# Shaping a minibinder against a Leuconostoc YdhG-like protein

The target is a YdhG-like domain-containing protein from Leuconostoc.

Target sequence: MTPARNFEAYFDDHEIPAQHLAQMQLVRQYVHEIYPAITERVAYAMPGFYPVEGKKATETLLFIMAQKNWLGIYAMPTFNATYQEFLAAEGLQTGKGSIQVPYDYPADKLRQLIGKIILENLRHFDFQVPESVLPFA

Starting binder: EEEEEEEEEEDFREIKEAMKRVFPGEFAALRERLRAVKDDEDALEEFIEELAGRFPENEEASEYTPWVMFYLEGNPGLMERILRQ

Predicted complex (target, then binder):
């Protein structure tokens, strides 16, 4: 099996149900709205979002992966106390570095989650936080 | 410090179990390939991406893909320990 090389190949080669694909595309949309300079890159066989082109695979702001029962959002490496408290307040389950997002999770809450993840990882990597990301502080 | 060390040992065991699930009987061959690439950052990254491609084929291991790959890429010595058995 050859891993997908880009976002479009990932979505075409994984028999992702239409509802699940729609939520993944919504995440993709929100990421681009919140951080317009985002770079899309498939790494570790999953869609990733990077603050600049040419970063190492580990220097991602987030990965997403369709799991059978939830959308996996991977916000590694940042899980600080404030971030974990936000997840608990939203009732979201976590795995090993993953946030397990129900496929019917409300879109407005999903946007808030994505913005928080982007903010925390930009801070982790000591990047300037663009004005479009500041509302998620 | 004791809590951090215990957590790292637990992570090591879980990562090793995930690798065994995806690569049953393949550790000897993987060790040989790792030895060939571990001192070449670009080749090591390519090797890890190849390993990652095997995880989606295993439904149970799929969720662990990013966690395992993230640790292995940052810690070549950890991968060598895992494959040693």
């Amino acid at each position: 099996m050859t891993p997908a090389r880009n976002f479009e190949a990932y979505f075409d080669d994984h028999e992702i149900p239409a509802q699940h694909l729609a939520q993944m595309q919504l995440v993709r949309q929100y990421v681009h709205e919140i951080y317009p300079a985002i770079t899309e890159r498939v790494a570790y066989a999953m869609p990733g979002f990077y603050p600049v082109e040419g970063k190492k695979a580990t220097e991602t702001l987030l990965f997403i992966m369709a799991q059978k029962n939830w959308l996996g959002i991977y916000a590694m490496p940042t899980f600080n106390a404030t971030y974990q408290e936000f997840l608990a307040a939203e009732g979201l389950q976590t795995g090993k570095g993953s946030i397990q997002v129900p496929y019917d999770y409300p879109a407005d809450k999903l946007r808030q989650l994505i913005g928080k993840i982007i903010l925390e990882n930009l801070r982790h990597f000591d990047f300037q936080v663009p004005e479009s990301v500041l509302p998620f502080a | 410090e004791e809590e951090e060390e215990e957590e790292e040992e637990e992570d090591f065991r879980e990562i090793k179990e995930a690798m065994k699930r995806v690569f049953p009987g393949e550790f000897a061959a993987l060790r040989e390939r790792l030895r060939a690439v571990k001192d070449d950052e670009d080749a090591l990254e390519e090797f890890i991406e190849e390993l990652a491609g095997r995880f989606p084929e295993n439904e149970e291991a799929s969720e662990y893909t990013p966690w395992v790959m993230f640790y292995l890429e940052g810690n070549p010595g950890l991968m060598e320990r895992i494959l040693r058995q």

All structures and outcomes here are computed, and none has been confirmed by experiment.

## Helix 3 and its neighbours

Problem 1. What do p.Glu45Gln, p.Glu49Ala and p.Glu57Arg, in binder helix 3, do to the starting design?

Solution. Predicted affinity is about the same, so the start remains the running best. The pose shifts: Gln45 takes over Glu49's hydrogen bond to the backbone of target Tyr44, and Arg57 pairs with target Asp13. Binder Ala52 and Met69 leave Tyr44, so gains and losses may cancel.

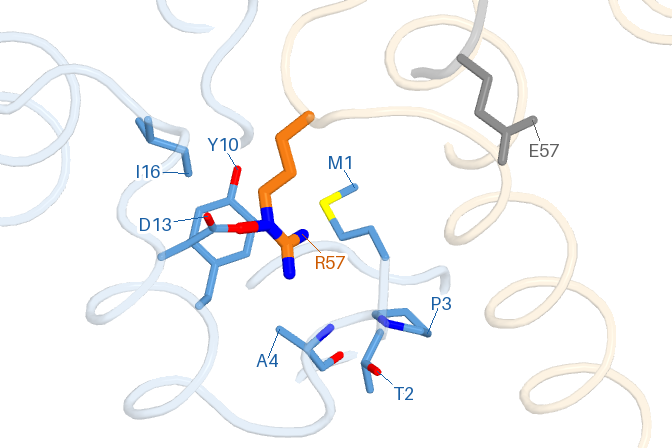
p.Glu57Arg near target Tyr10, Asp13 and Ile16, with the old side chain gray (overlaid on the new pose), the new orange and the target blue. The close-ups each come from a single predicted structure, whose polar contacts are dashed; the text follows the consensus of the predictions, so the two can differ.

Problem 2. How does p.Pro56Val in helix 3 fare with p.Ser62Arg and p.Tyr71Thr in helix 4?

Solution. Predicted affinity is far higher, and this becomes the running best. Pro56 and Ser62 only grazed the target. Val56 now rests against target Ala45 and Met65, while the long Arg62 hydrogen-bonds to target Gln67 and the Ala66 backbone. Binder Glu63 gains hydrogen bonds too. Position 71 makes no lasting contact either way, but no replacement can be credited alone.

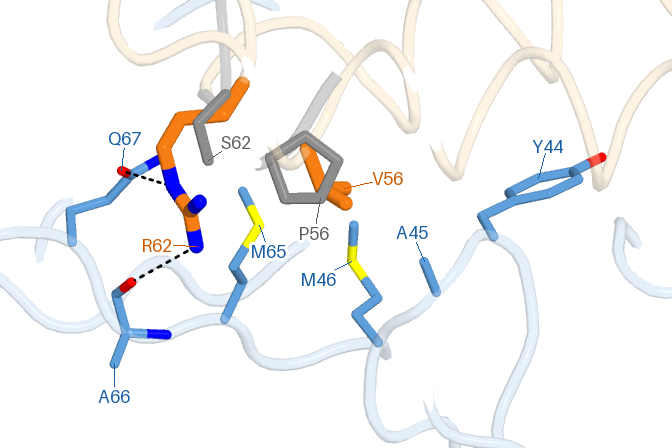
p.Ser62Arg and p.Pro56Val beside target Ala45, Met65, Ala66 and Gln67.

Problem 3. What follows from p.Glu41Trp in helix 3 and p.Glu63Met in helix 4?

Solution. The pair is less likely to bind, by the model. Trp41 gives up a salt bridge to target Lys56. Met63 touches target Trp70 but cannot reproduce glutamate's hydrogen bonds to target Gln67, Tyr74, Ser98 and Gln100. Either loss could matter.

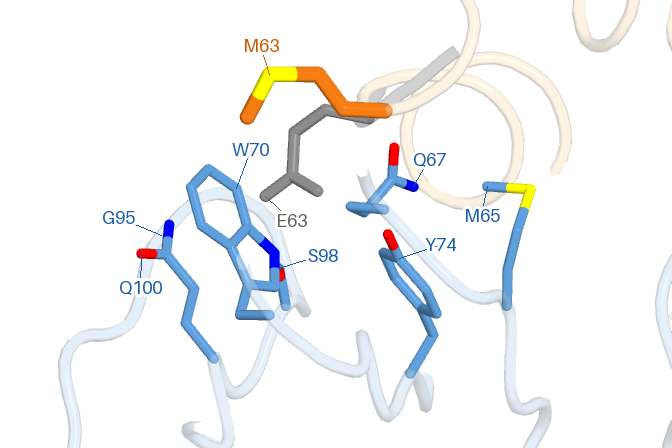
p.Glu63Met among target Gln67, Trp70, Tyr74, Ser98 and Gln100.

## Helix 4 and the surrounding contacts

Problem 4. How do the aromatic replacements p.Glu57Tyr, p.Arg62Trp and p.Trp67Tyr compare with the running best?

Solution. The calculation strongly disfavors them. Tyr57 gains contact with the target's N-terminus, but Tyr67 loses target Met76. Trp62 keeps arginine's packing without its hydrogen bonds, and binder Glu63 loses its bonds to target Gln67 and Tyr74. The thinner polar network is a plausible cause.

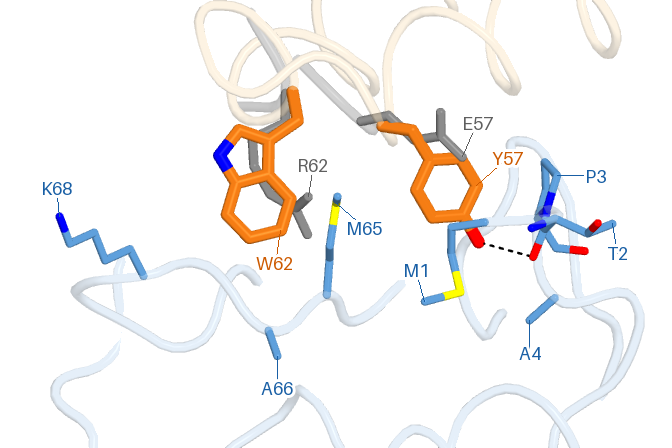
p.Arg62Trp and p.Glu57Tyr with target Met1, Thr2, Pro3, Met65 and Ala66.

Problem 5. What does p.Met69Leu do in helix 4?

Solution. Predicted affinity is lower. Both side chains lie against target Tyr44, but binder Glu63 loses target Gln67 and binder Thr65 loses target Met46. Branched leucine may seat the helix less well than flexible methionine.

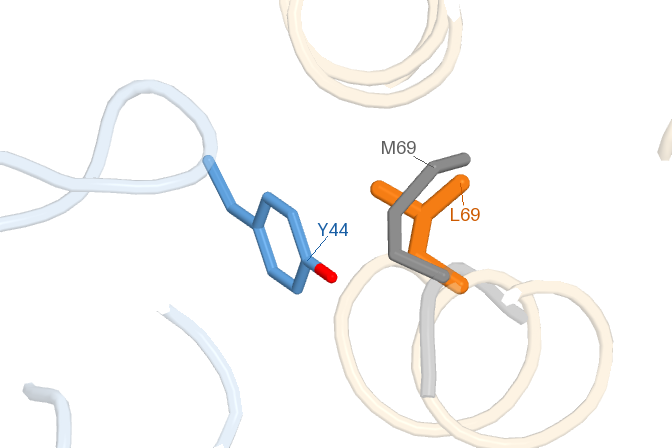
p.Met69Leu beside target Tyr44.

Problem 6. And p.Pro66Ala, in the same helix?

Solution. It is favored by the calculation and joins the running best. Ala66 keeps proline's contact with target Tyr74 but drops target Met46. Binder Glu63 now packs against target Trp70 and Tyr74, and binder Phe70 reaches target Ala75, though some other contacts fade. Alanine restores a backbone NH, which may let the helix settle.

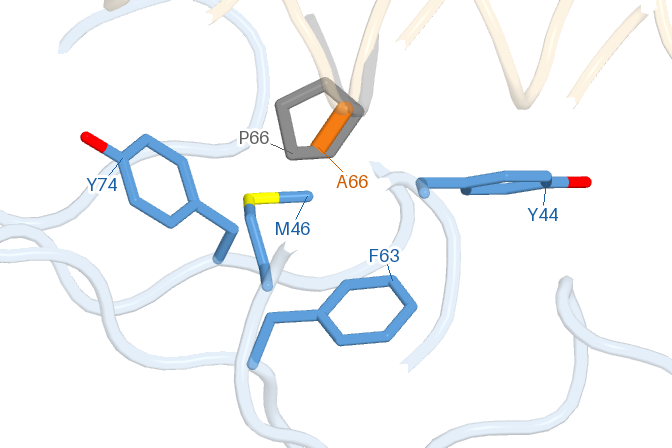
p.Pro66Ala with target Met46, Phe63 and Tyr74.

Problem 7. What happens with p.Glu45Tyr and p.Glu49Leu in helix 3, plus p.Trp67Glu?

Solution. Predicted affinity is much lower. Leu49 loses glutamate's packing on target Ala43 and its hydrogen bond to the target Tyr44 backbone. Glu67 leaves target Pro77 and only brushes Lys96, while Tyr45 adds little. The trial cannot separate these effects.

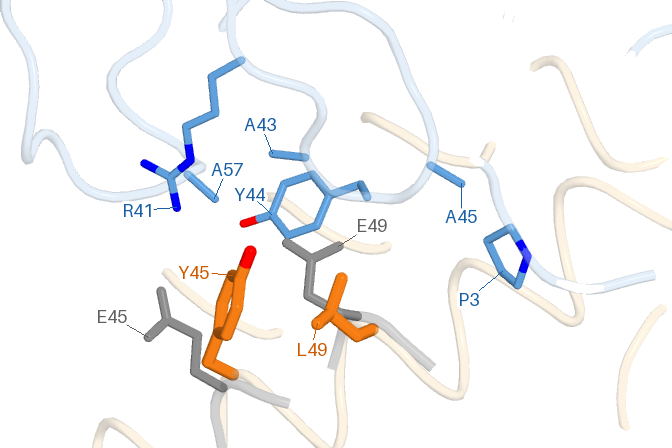
p.Glu49Leu and p.Glu45Tyr near target Arg41, Ala43 and Tyr44.

Problem 8. How does the calculation treat p.Asp11Thr in helix 1 with p.Arg62Phe?

Solution. It heavily disfavors them. Neutral Thr11 loses the salt bridge to target Lys96. Phe62 touches target Met65 but cannot hydrogen-bond as arginine did, and binder Glu63 again loses bonds. As in trial 4, a ring seems a poor substitute at 62, though it never comes alone.

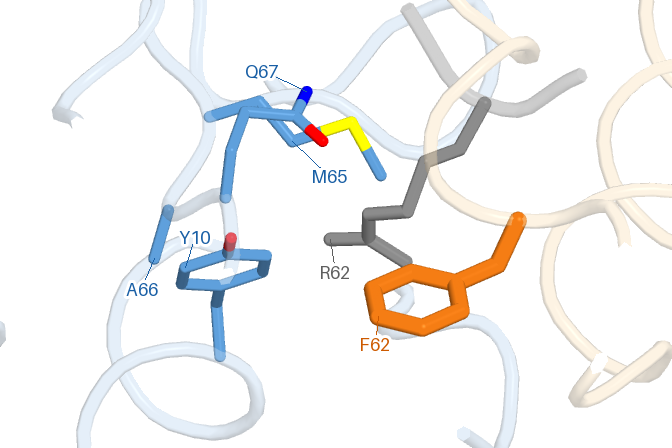
p.Arg62Phe near target Met65, Ala66 and Gln67.

Problem 9. What about the adjacent replacements p.Arg62Leu and p.Glu63Ala?

Solution. The design is far less likely to bind, by the model, which cannot place it reliably. Arg62 and Glu63 both hydrogen-bonded to target Gln67, and Glu63 also to target Tyr74, Ser98 and Gln100. Nonpolar side chains presumably leave this patch without partners.

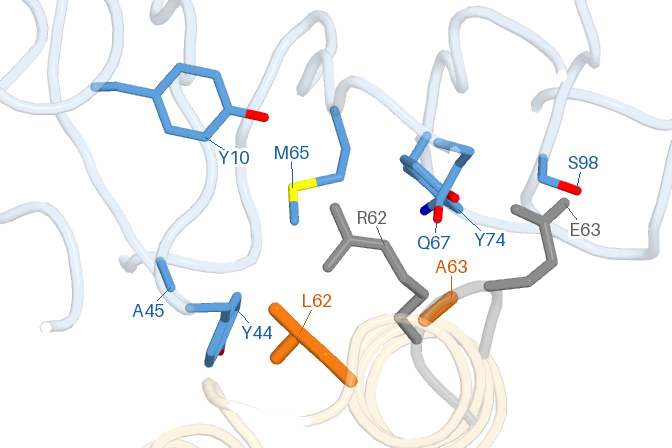
p.Glu63Ala and p.Arg62Leu near target Gln67, Tyr74 and Ser98.

## Around target Tyr44, Tyr74 and Lys96

Problem 10. What is the effect of p.Glu45Lys in helix 3 with p.Met69Arg in helix 4?

Solution. Predicted affinity falls sharply, and the pose is uncertain. Glu45 lay near target Arg41, which might repel lysine. Arginine at 69 puts a charge where methionine covered target Tyr44. Both explanations are inferences from the old contacts.

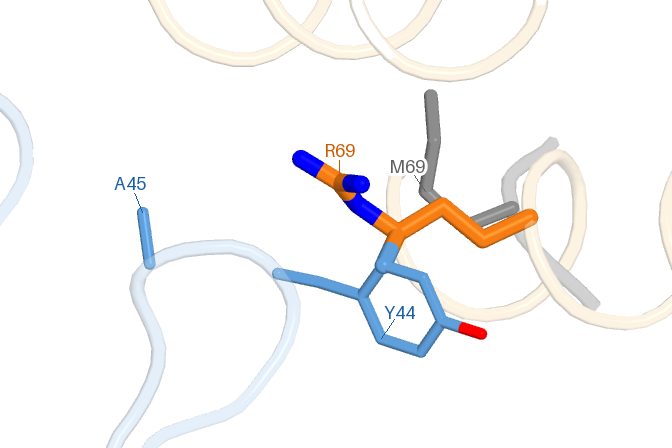
p.Met69Arg beside target Tyr44 and Ala45.

Problem 11. How do p.Glu14Asp in helix 1 and p.Ala52Val in helix 3 fare?

Solution. They are strongly disfavored by the calculation, with no dependable pose. The shorter Asp14 may miss target Lys96, glutamate's salt-bridge partner. Valine may crowd target Tyr44 where alanine fitted, and it suits helices less well.

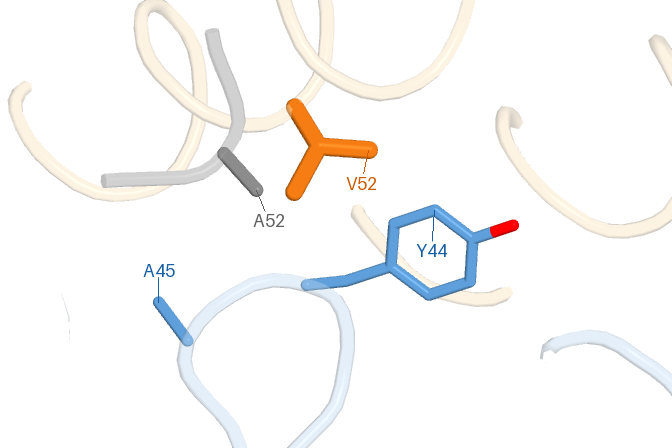
p.Ala52Val beside target Tyr44 and Ala45.

Problem 12. What comes of p.Glu63Asp in helix 4 and p.Glu73Asp in the following loop?

Solution. Predicted affinity is higher, and both enter the running best. Asp63 lets go of target Gln67 and Trp70 but keeps hydrogen bonds to Tyr74, Ser98 and Gln100. Asp73 retains its bond to target Tyr44 and contact with Thr58, and now also packs against Tyr44. Shorter acids may hold these partners with less flexibility to lose, though neither is tested alone.

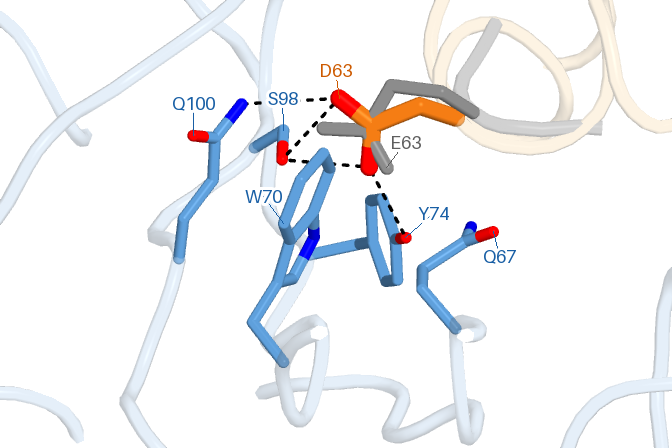
p.Glu63Asp with target Tyr74, Ser98 and Gln100.

Problem 13. What does p.Trp67Asp do alongside p.Met69Leu?

Solution. The pair is much less likely to bind, by the model. Asp67 trades target Pro77 for a hydrogen bond to the target Gly97 backbone, and Leu69 stays on target Tyr44. Binder Asp73 gains a salt bridge to target Lys56, but binder Arg62 loses its hydrogen bonds. Leucine was already disfavored in trial 5, so aspartate's share is unclear.

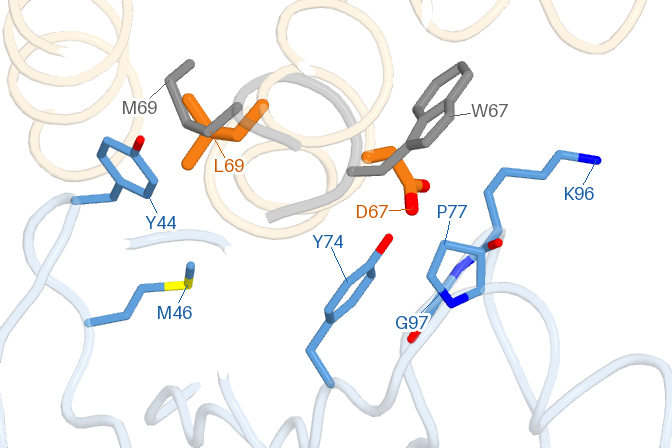
p.Trp67Asp and p.Met69Leu near target Tyr44, Pro77, Lys96 and Gly97.

Problem 14. How do p.Asp11Val, p.Arg62Met and p.Asp63Asn compare with the running best?

Solution. Predicted affinity is far lower, and no trustworthy pose emerges. Val11 cannot form a salt bridge with target Lys96, and Met62 lacks arginine's hydrogen-bond donors. Asn63 turns an acceptor oxygen into a donor group, which may mismatch target Tyr74, Ser98 and Gln100.

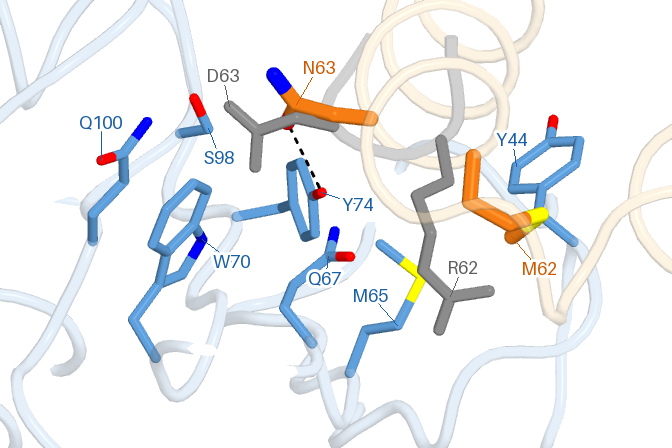
p.Asp63Asn and p.Arg62Met near target Gln67, Tyr74, Ser98 and Gln100.

## Across helices 3, 4 and 5

Problem 15. What changes with p.Glu57Leu in helix 3 and p.Glu59Gln in the next loop?

Solution. The calculation has no clear preference, and the running best stands. Leu57 improves contact with target Met1 and Pro3, while Gln59 loses a glancing touch on target Lys68. These peripheral contacts appear to count for little.

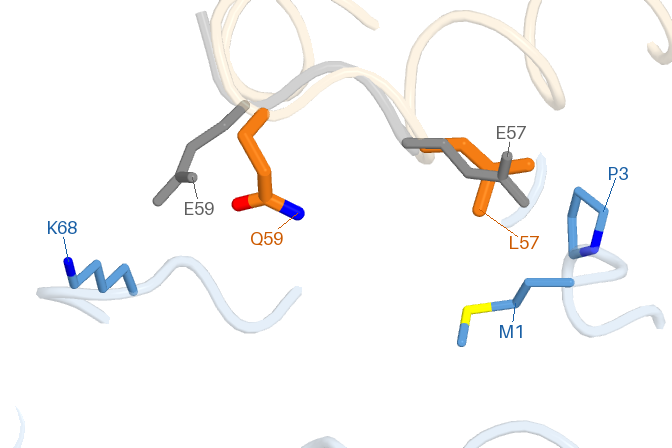
p.Glu57Leu and p.Glu59Gln with target Met1, Pro3 and Lys68.

Problem 16. What is predicted for p.Glu14Tyr, p.Ala52Leu and p.Ala66Asn?

Solution. The design is far less likely to bind, by the model, and its placement is doubtful. Tyr14 removes a charged partner of target Lys96. Leu52 and Asn66 add bulk where alanines sat against target Tyr44 and Tyr74, respectively, so crowding is possible.

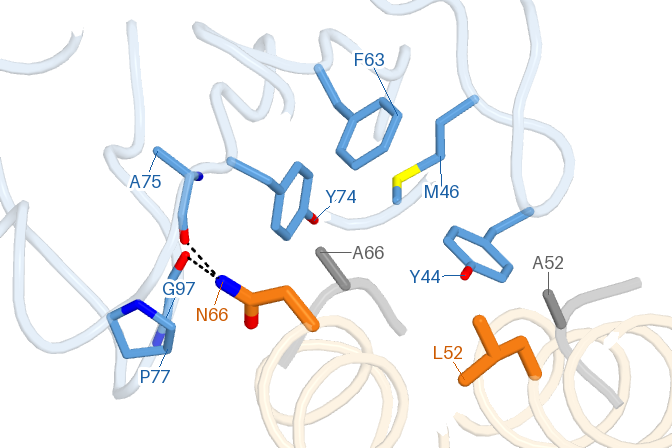
p.Ala66Asn and p.Ala52Leu near target Tyr44, Met46 and Tyr74.

Problem 17. What does p.Leu83Ile do in helix 5?

Solution. Predicted affinity is essentially unchanged, and leucine stays. Neither side chain makes lasting contact with the target.

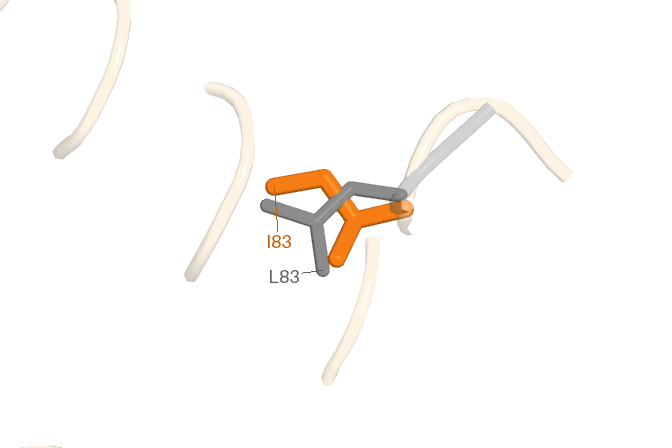
p.Leu83Ile, with no target residue close enough to draw.

Problem 18. How does p.Trp67Ala fare in helix 4?

Solution. The design is about as likely to bind, by the model, and tryptophan stays. Ala67 loses target Pro77 but still touches Lys96. The large ring thus seems dispensable, and its loss alone is unlikely to explain trials 4, 7 and 13.

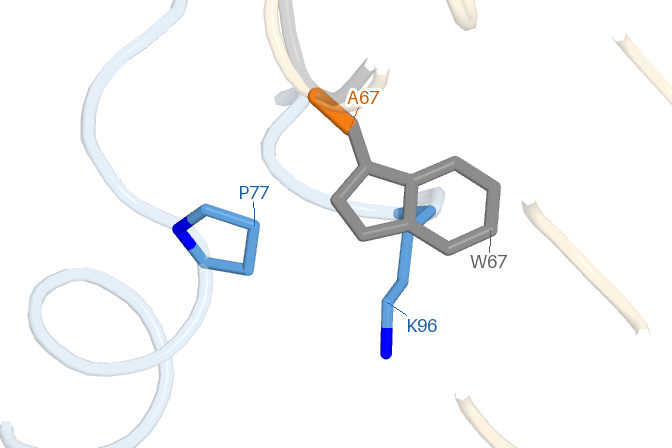
p.Trp67Ala beside target Pro77 and Lys96.

Problem 19. What about p.Phe70Met, also in helix 4?

Solution. Predicted affinity holds about level, and phenylalanine stays. Met70 keeps target Tyr44, Thr58, Phe63 and Met76 while losing Thr60 and Ala75, and binder Ala66 gains target Met46. A flexible hydrophobic chain apparently fills this site adequately.

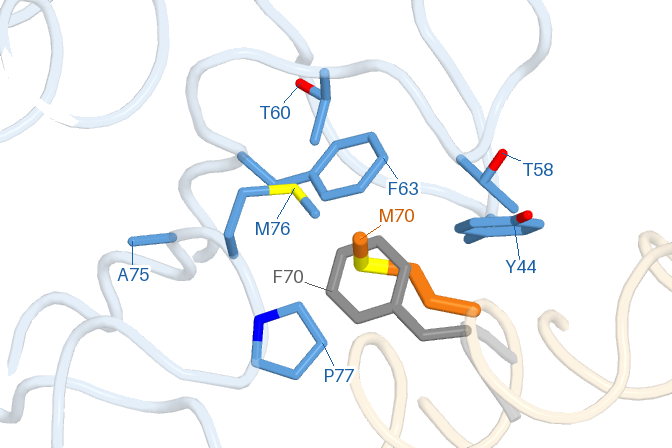
p.Phe70Met among target Tyr44, Thr58, Phe63 and Met76.

## What the target wants

The best design overall comes from trial 12 and carries p.Pro56Val, p.Ser62Arg, p.Glu63Asp, p.Pro66Ala, p.Tyr71Thr and p.Glu73Asp. Its predicted affinity is far higher than the start's, and its interface is modelled with confidence.

Final binder: EEEEEEEEEEDFREIKEAMKRVFPGEFAALRERLRAVKDDEDALEEFIEELAGRFVENEEARDYTAWVMFTLDGNPGLMERILRQ

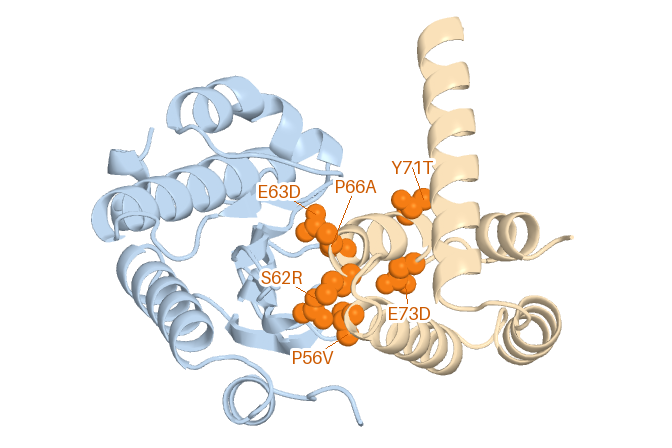
The final complex, with the target pale blue, the binder pale orange and side chains that differ from the start as orange spheres.

The predictions favor close packing around target Tyr44 by binder Ile48, Glu49, a small Ala52, a flexible Met69 and a large hydrophobe at 70, with Val56 nearby on target Ala45 and Met65. Glu49 and Asp73 add hydrogen bonds to Tyr44. Against target Tyr74, alanine is preferred to proline at binder position 66.

They also favor specific polar partners: binder Arg62 for target Gln67 and the Ala66 backbone, a short acid at 63 for target Tyr74, Ser98 and Gln100, and binder Asp11 and Glu14 for target Lys96. Binder positions 57, 59 and 83 appear tolerant, and 67 accepts alanine.

The predictions argue against leucine at 69. They also discourage nonpolar residues at 62 or 63, altering the acids at 11 and 14, enlarging Ala52, acids at 67 and arginine at 69, although these warnings all rest on combined replacements.